User: The target is a thioredoxin domain-containing protein from Gammaproteobacteria.

Target sequence: MKHSISIIFLTLFLFSHSYAAFNQAPEINLPGTDGKVSLEQYKGKVIYLDFWASWCKPCKISFPWLHDIKQRYADQGFEIIAISLDNERKLADEFLAKMDVNFTVAFDESGKSASAYKLKGMPSSYLIGRDGKVYASHIGFREKDKAKLEQVIRDLLNK

Starting minibinder sequence: MITIKELLNEEILESLSDEEVLEALEENEEEFIKLMKKAADVNPSFKIMLQAMEQYGMGPEDFDISALKKFLKEAIKDGVVLE

The predicted pose of the binder on its target:
């Protein structure tokens, strides 16, 4: 009597593309173009938090791209919060008057939010998930950075 | 070659094109950083721009030229000198 036991091994290759959450995003409470801006207001959205200044040339170069990605992803729960580090609101306002801005702008003349995020470069960006955690950060802005940053945005939107 | 000391003269600065100002700052980057340090000691509003140069490796070409010219004008008003 021969008992044949056929064992079917179903091998599942699980490729996990996981973005490690660092920590809860430091809260902001800043004046904005249309009233107070806080991260709590945007909970449930993927947030691109951008630190900029009117004197920063790469920051100026990034704004048309920020407009484009906001326009393309807003319907999926994507928001951009661009925090000015200009020490005078007038300087930030002059910069913004030359731009076509479709995203949220806040003003941090004191630099307290920059200190809370421990900025190490300009521009600096932080990708905040729907749960309020920081999933990625990036220093600088160059053409080669666009595709990588946009892929992270898409991944966070699809979580 | 236009020196940083010459850029700290309002009449000379006003006579220069944006390209001439940028070239002078680029050719004299070490002295420009020294100027920014002195300016930030007098006017703390320049500390973030100084940090961008010292810690982030930003050169004059990484700044909006109108911001660079405003900085130079403010440094003149503040009486900043290089020695």
């Amino acid at each position: 009597m021969k008992h044949s036991i056929s064992i079917i091994f179903l091998t599942l290759f699980l490729f996990s593309h996981s973005y490690a959450a660092f920590n809860q995003a430091p809260e902001i409470n800043l004046p904005g173009t249309d009233g107070k801006v806080s991260l709590e207001q945007y909970k449930g959205k993927v947030i691109y938090l951008d630190f900029w200044a009117s004197w920063c040339k790469p920051c100026k170069i990034s704004f048309p791209w920020l407009h484009d990605i906001k326009q393309r992803y807003a319907d999926q729960g994507f928001e951009i919060i661009a925090i000015s580090l200009d020490n005078e609101r007038k300087l930030a306002d002059e910069f913004l008057a030359k731009m076509d801005v479709n995203f949220t702008v806040a003003f941090d003349e004191s630099g307290k939010s920059a200190s809370a995020y421990k900025l190490k470069g300009m521009p600096s960006s932080y990708l905040i998930g729907r749960d309020g955690k920081v999933y990625a950060s990036h220093i600088g802005f160059r053409e080669k950075d666009k595709a990588k940053l946009e892929q992270v945005i898409r991944d966070l939107l699809n979580k | 070659m236009i020196t940083i000391k010459e850029l700290l003269n309002e009449e000379i600065l006003e006579s220069l094109s944006d390209e001439e100002v940028l070239e002078a700052l680029e050719e004299n980057e070490e002295e420009f950083i020294k100027l920014m340090k002195k300016a930030a000691d007098v006017n703390p509003s320049f500390k973030i721009m100084l940090q961008a140069m010292e810690q982030y490796g930003m050169g004059p070409e990484d700044f909006d030229i109108s911001a660079l010219k405003k900085f130079l004008k403010e440094a003149i008003k503040d009486g900043v000198v290089l020695e």

Reply: All structures here are computed, and every effect on binding is inferred from those models rather than measured.

User: What does the first trial, I48M in the binder's fifth helix, do?

Reply: It is predicted to strengthen binding. I48 rests against the target's W55. M48 keeps that contact, reaches the target's L85 and makes a backbone hydrogen bond with its N87. The longer, unbranched side chain probably fits this hydrophobic patch better. I48M is carried forward into the parent, the best design so far.

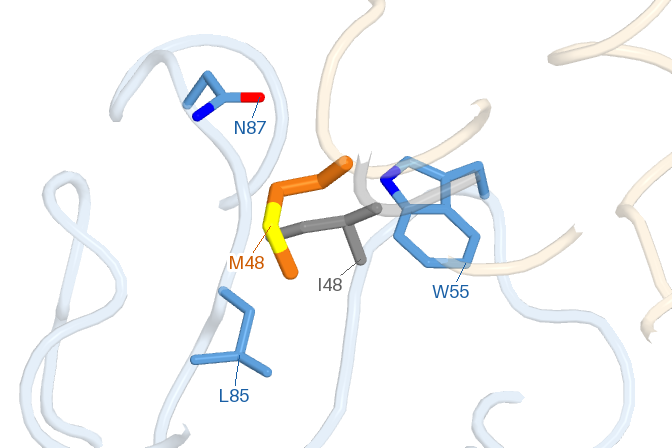
Binder mutation I48M beside target W55, L85 and N87, with the old side chain gray, the new one orange and target residues blue. These views use one predicted model apiece and draw its polar contacts as dashes; a bond that most other predictions lack is treated as absent in the text.

User: What about A52I, one turn along that helix?

Reply: This is predicted to be strongly deleterious. A52 lies against the target's W55, and with isoleucine there the complex has no reliable pose. The space may be too tight for a branched side chain, so alanine stays.

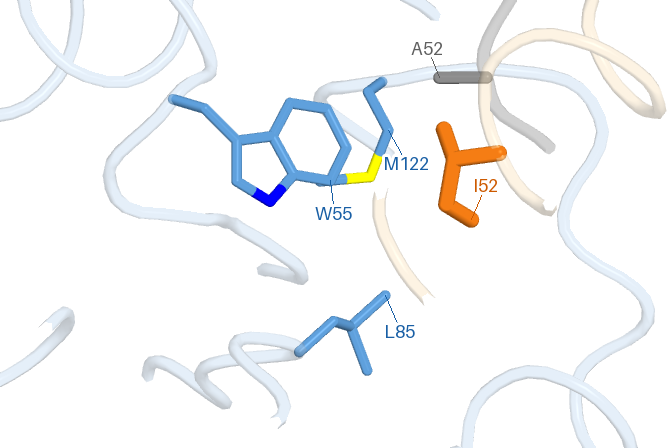
A52I with target W55, L85 and M122.

User: How does K70M, in the sixth helix, fare?

Reply: Its predicted effect is neutral. The binder gives up K70's salt bridge with the target's E94, while M70 touches the target's L91. The nonpolar contact may offset the loss, or the salt bridge may contribute little. The parent keeps K70.

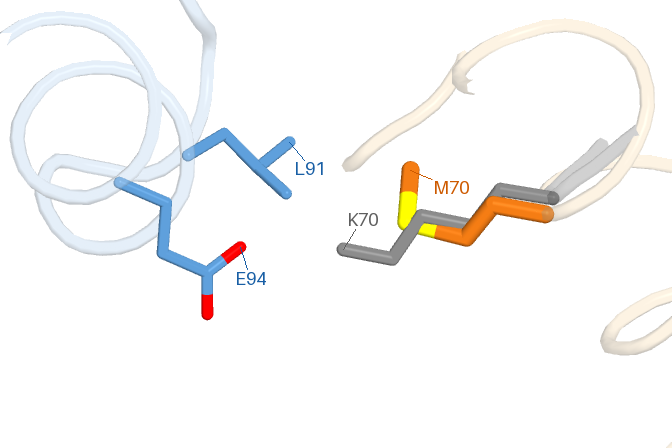
K70M with target L91 and E94.

User: And P44A, back in the fifth helix?

Reply: Predicted binding is essentially unchanged. Proline and alanine both only graze the target's N87, so there seems little to gain or lose in the swap. It is not adopted.

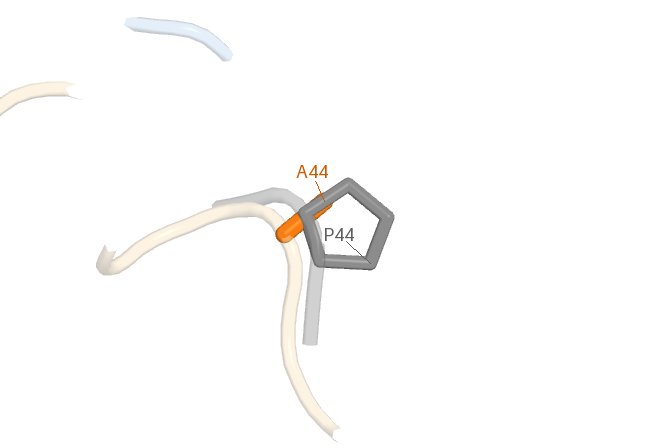
P44A, with no target residue near enough to be drawn.

User: What happens with E61P, in the loop between those helices?

Reply: The mutation is predicted to weaken binding greatly. E61 has only a marginal contact with the target's K57 in the parent, yet the proline variant cannot be placed with confidence. Proline restricts the backbone and might distort the loop, whose D62 and D64 form backbone hydrogen bonds with the target. E61 remains.

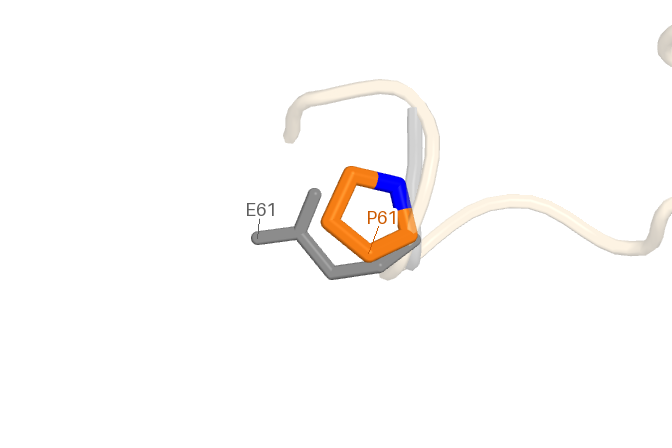
The E61P variant laid onto the parent's pose, with no target residue near enough to be drawn.

User: How about M58I in the same loop?

Reply: It is predicted to be highly deleterious. The binder's M58 nestles against the target's W55 and M122, whereas I58 yields no dependable binding pose. Isoleucine is also hydrophobic, so its shorter, branched shape is a plausible cause. Methionine is retained.

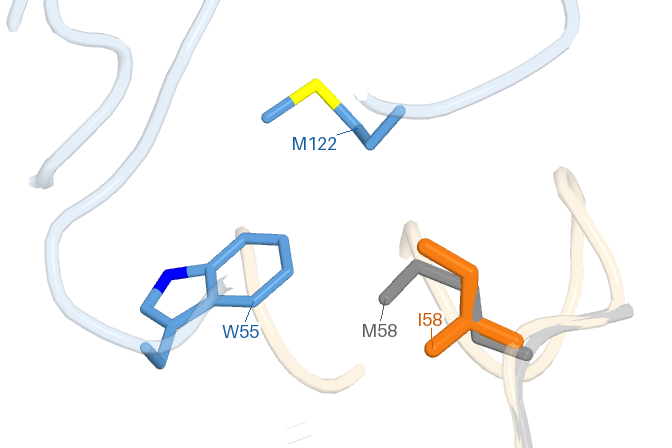
M58I with target W55 and M122.

User: What does S45K do in the fifth helix?

Reply: This mutation is predicted to be beneficial. S45 hydrogen bonds to the target's E88, and K45 instead lies along that glutamate and forms a salt bridge with it. A long, positively charged side chain appears to suit this acidic spot. S45K joins I48M in the parent.

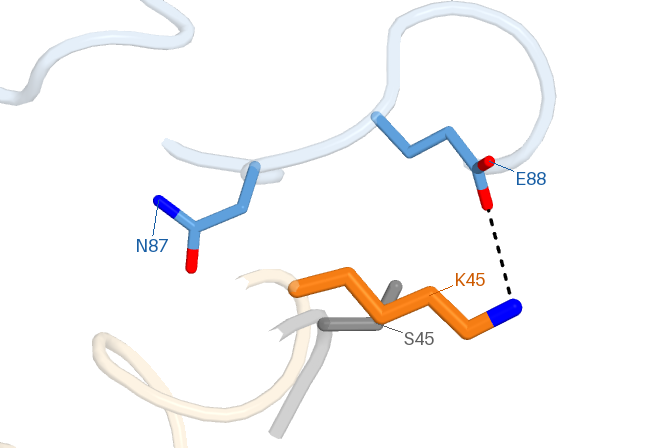
S45K with target N87 and E88.

User: What is the result of Y56H, further along that helix?

Reply: Binding is predicted to weaken sharply. Y56 covers the target's loop from L119 through K120 and G121 to M122. H56 still touches K120 and G121 and hydrogen bonds to the G121 backbone, but loses L119 and M122. Elsewhere, the binder's E61 gains a backbone hydrogen bond with target K57, and M48 loses its bond with target N87. The smaller, more polar ring probably covers too little of the loop, and the parent keeps tyrosine.

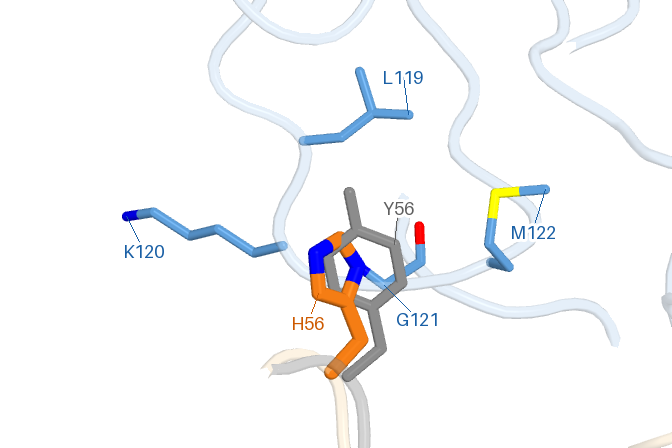
Y56H with target L119, K120, G121 and M122.

User: And A67I in the sixth helix?

Reply: It is predicted to be deleterious. Both alanine and isoleucine touch the target's W55, so the contacts do not explain the decline. Crowding is one possibility. The mutation is dropped.

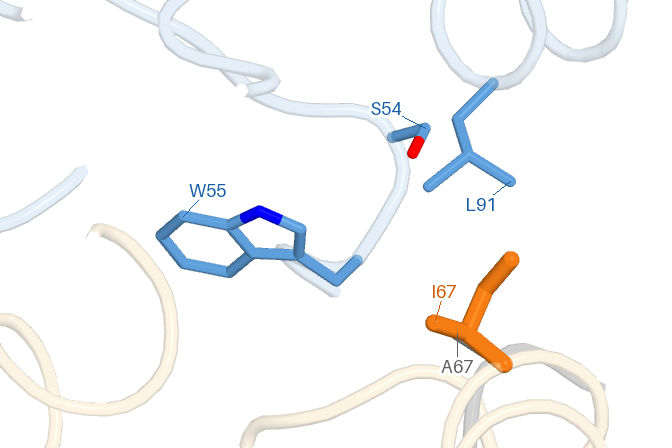
A67I with target S54, W55 and L91.

User: How does M49Y, in the fifth helix, compare with the parent?

Reply: The prediction is weaker binding. Tyrosine sits against the target's W55 as methionine does, but other contacts shift. The backbone hydrogen bond with target N87 passes from the binder's M48 to K45, and K70 loses its salt bridge with target E94. The rigid ring may fit less well than flexible methionine and nudge the binder aside. M49 stays.

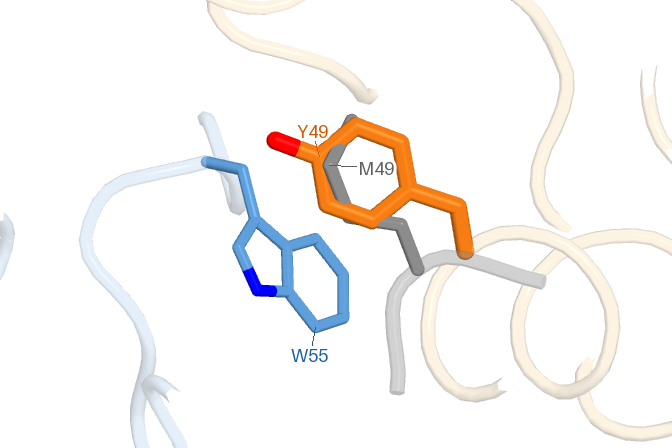
M49Y with target W55.

User: Returning to position 67, what does A67E do?

Reply: A strongly deleterious effect is predicted. E67 still meets the target's W55, but the binder's D64 no longer packs against that ring, and the salt bridges from K45 to target E88 and K70 to target E94 disappear. Together with A67I, this suggests that larger side chains fit poorly here and that a charge makes matters worse. Alanine is kept.

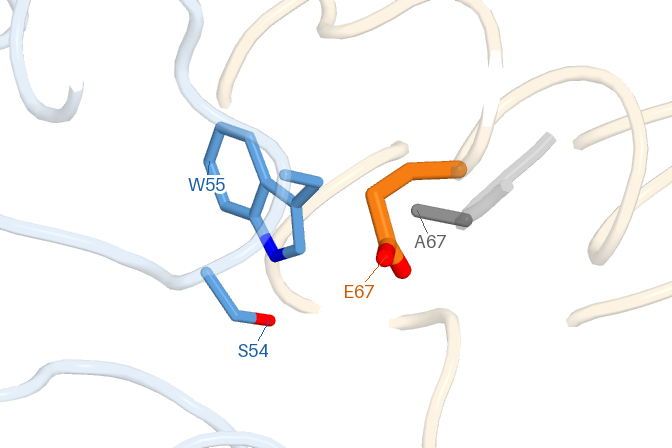
A67E with target S54 and W55.

User: What about F63L in the binder's loop?

Reply: It is predicted to weaken binding substantially. Leucine contacts the target's W55 just as phenylalanine does, so the contacts alone give no reason. The broad aromatic ring may fit the tryptophan or brace the loop in a way leucine cannot. F63 remains.

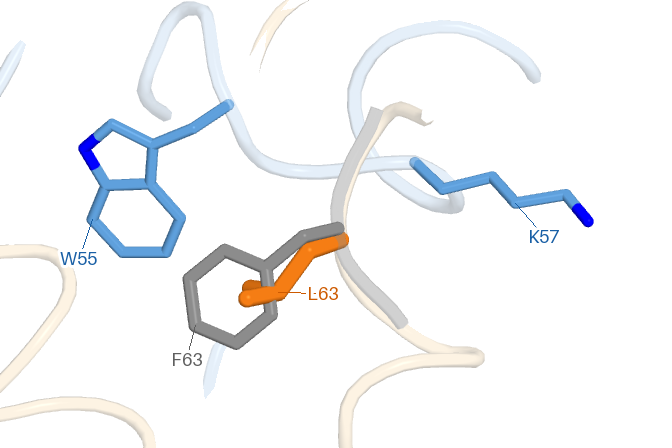
F63L with target W55 and K57.

User: How does M58Y turn out?

Reply: The models predict a large weakening of binding. Y58 stays against the target's W55 but replaces methionine's packing on target M122 with a hydrogen bond to that residue's backbone. With both isoleucine and tyrosine faring badly, the site seems to need a slender, flexible hydrophobic chain. The parent keeps M58.

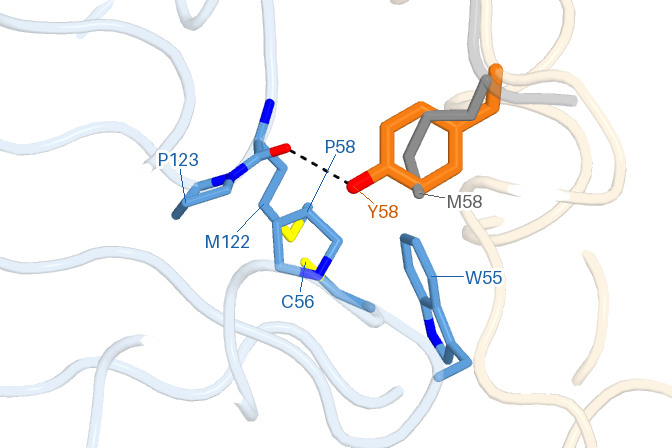
M58Y with target W55, C56, P58, M122 and P123.

User: And D64E, also in the loop?

Reply: This one is predicted to be neutral. Like aspartate, glutamate touches the target's W55, shares a backbone-to-backbone hydrogen bond with it and forms a salt bridge with target K60. It adds packing against target K57 and K60, while the binder's M58 picks up target C56 and K70 loses its salt bridge with target E94. Either acid appears to serve, and D64 stays.

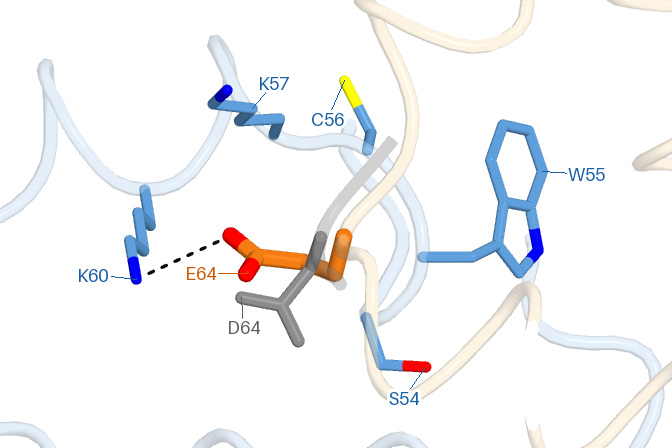
D64E with target S54, W55, C56, K57 and K60.

User: What does M49D do?

Reply: It is predicted to be severely deleterious. Where methionine packs against the target's W55, aspartate scarcely reaches it. As with M49Y, the backbone hydrogen bond with target N87 moves from the binder's M48 to K45. A short, charged side chain is probably a poor substitute for hydrophobic cover on the tryptophan, so M49 is retained.

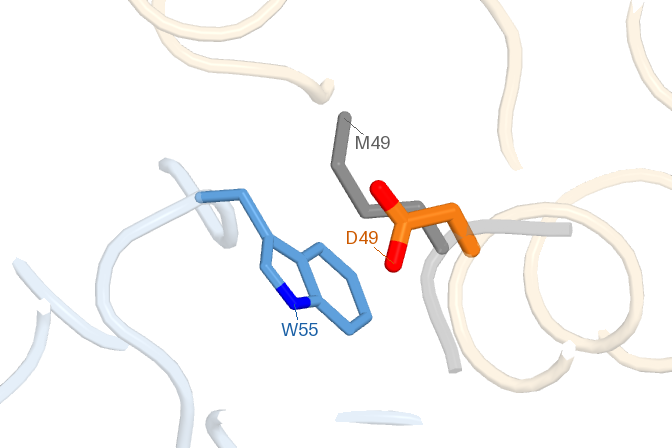
M49D with target W55.

User: How does Y56W fare?

Reply: Tryptophan is predicted to strengthen binding. W56 keeps tyrosine's contacts with the target's L119, K120, G121 and M122, and adds a hydrogen bond to the L119 backbone. Indole offers both a broad surface and an NH donor. Since histidine also makes a hydrogen bond but covers less, the benefit likely depends on having both. Y56W is carried forward.

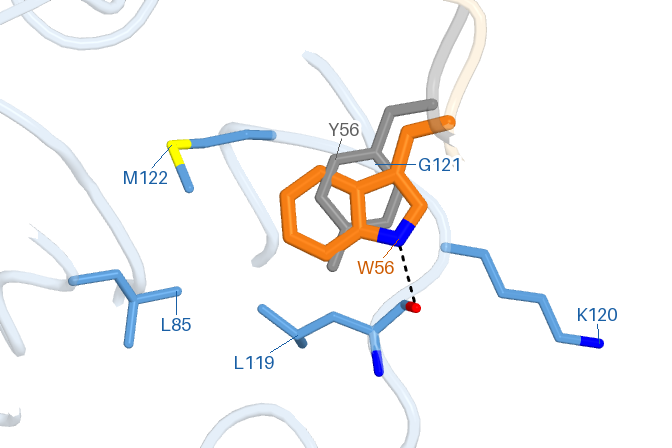
Y56W with target L85, L119, K120, G121 and M122.

User: Which design is best overall?

Reply: The one combining S45K, I48M and Y56W. It is predicted to bind much more strongly than the starting design, and its interface is modelled with confidence.

Final sequence: MITIKELLNEEILESLSDEEVLEALEENEEEFIKLMKKAADVNPKFKMMLQAMEQWGMGPEDFDISALKKFLKEAIKDGVVLE

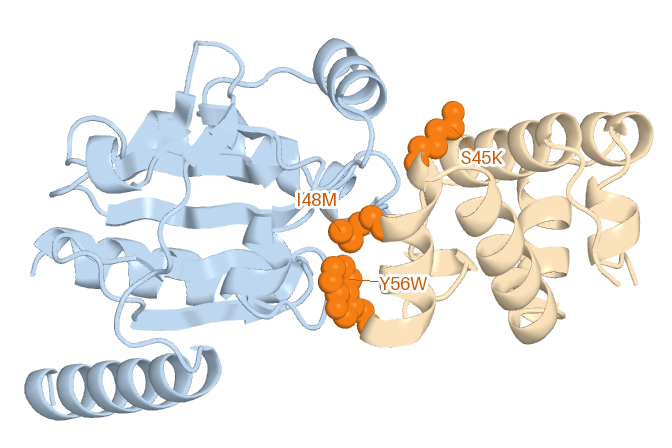
The final complex, with the target pale blue, the binder pale orange and side chains that differ from the start as orange spheres.

User: What does this target want from a binder?

Reply: The predictions favor a close-fitting, mostly hydrophobic pocket around the target's W55. The binder builds it from flexible methionines at 48, 49 and 58, an aromatic F63, and small alanines at 52 and 67, with M48 also reaching target L85 and N87. At binder position 56, they favor a large aromatic residue that spans target L119 to M122, with tryptophan the best of those tried.

Polar contacts surround this pocket. The binder's D62 and D64 pair their backbones with target K57 and W55, and either acid at 64 complements target K60. Lysine is favored over serine at 45, beside target E88, although the final model shows packing there without the salt bridge. Binder positions 44 and 70 tolerate the substitutions tried.

The predictions argue against extra bulk at 52 or 67, acidic residues at 49 or 67, tyrosine at 49, branched or aromatic replacements at 58, smaller side chains at 56 or 63, and proline at 61. Around the target's W55, shape appears to matter as much as hydrophobicity.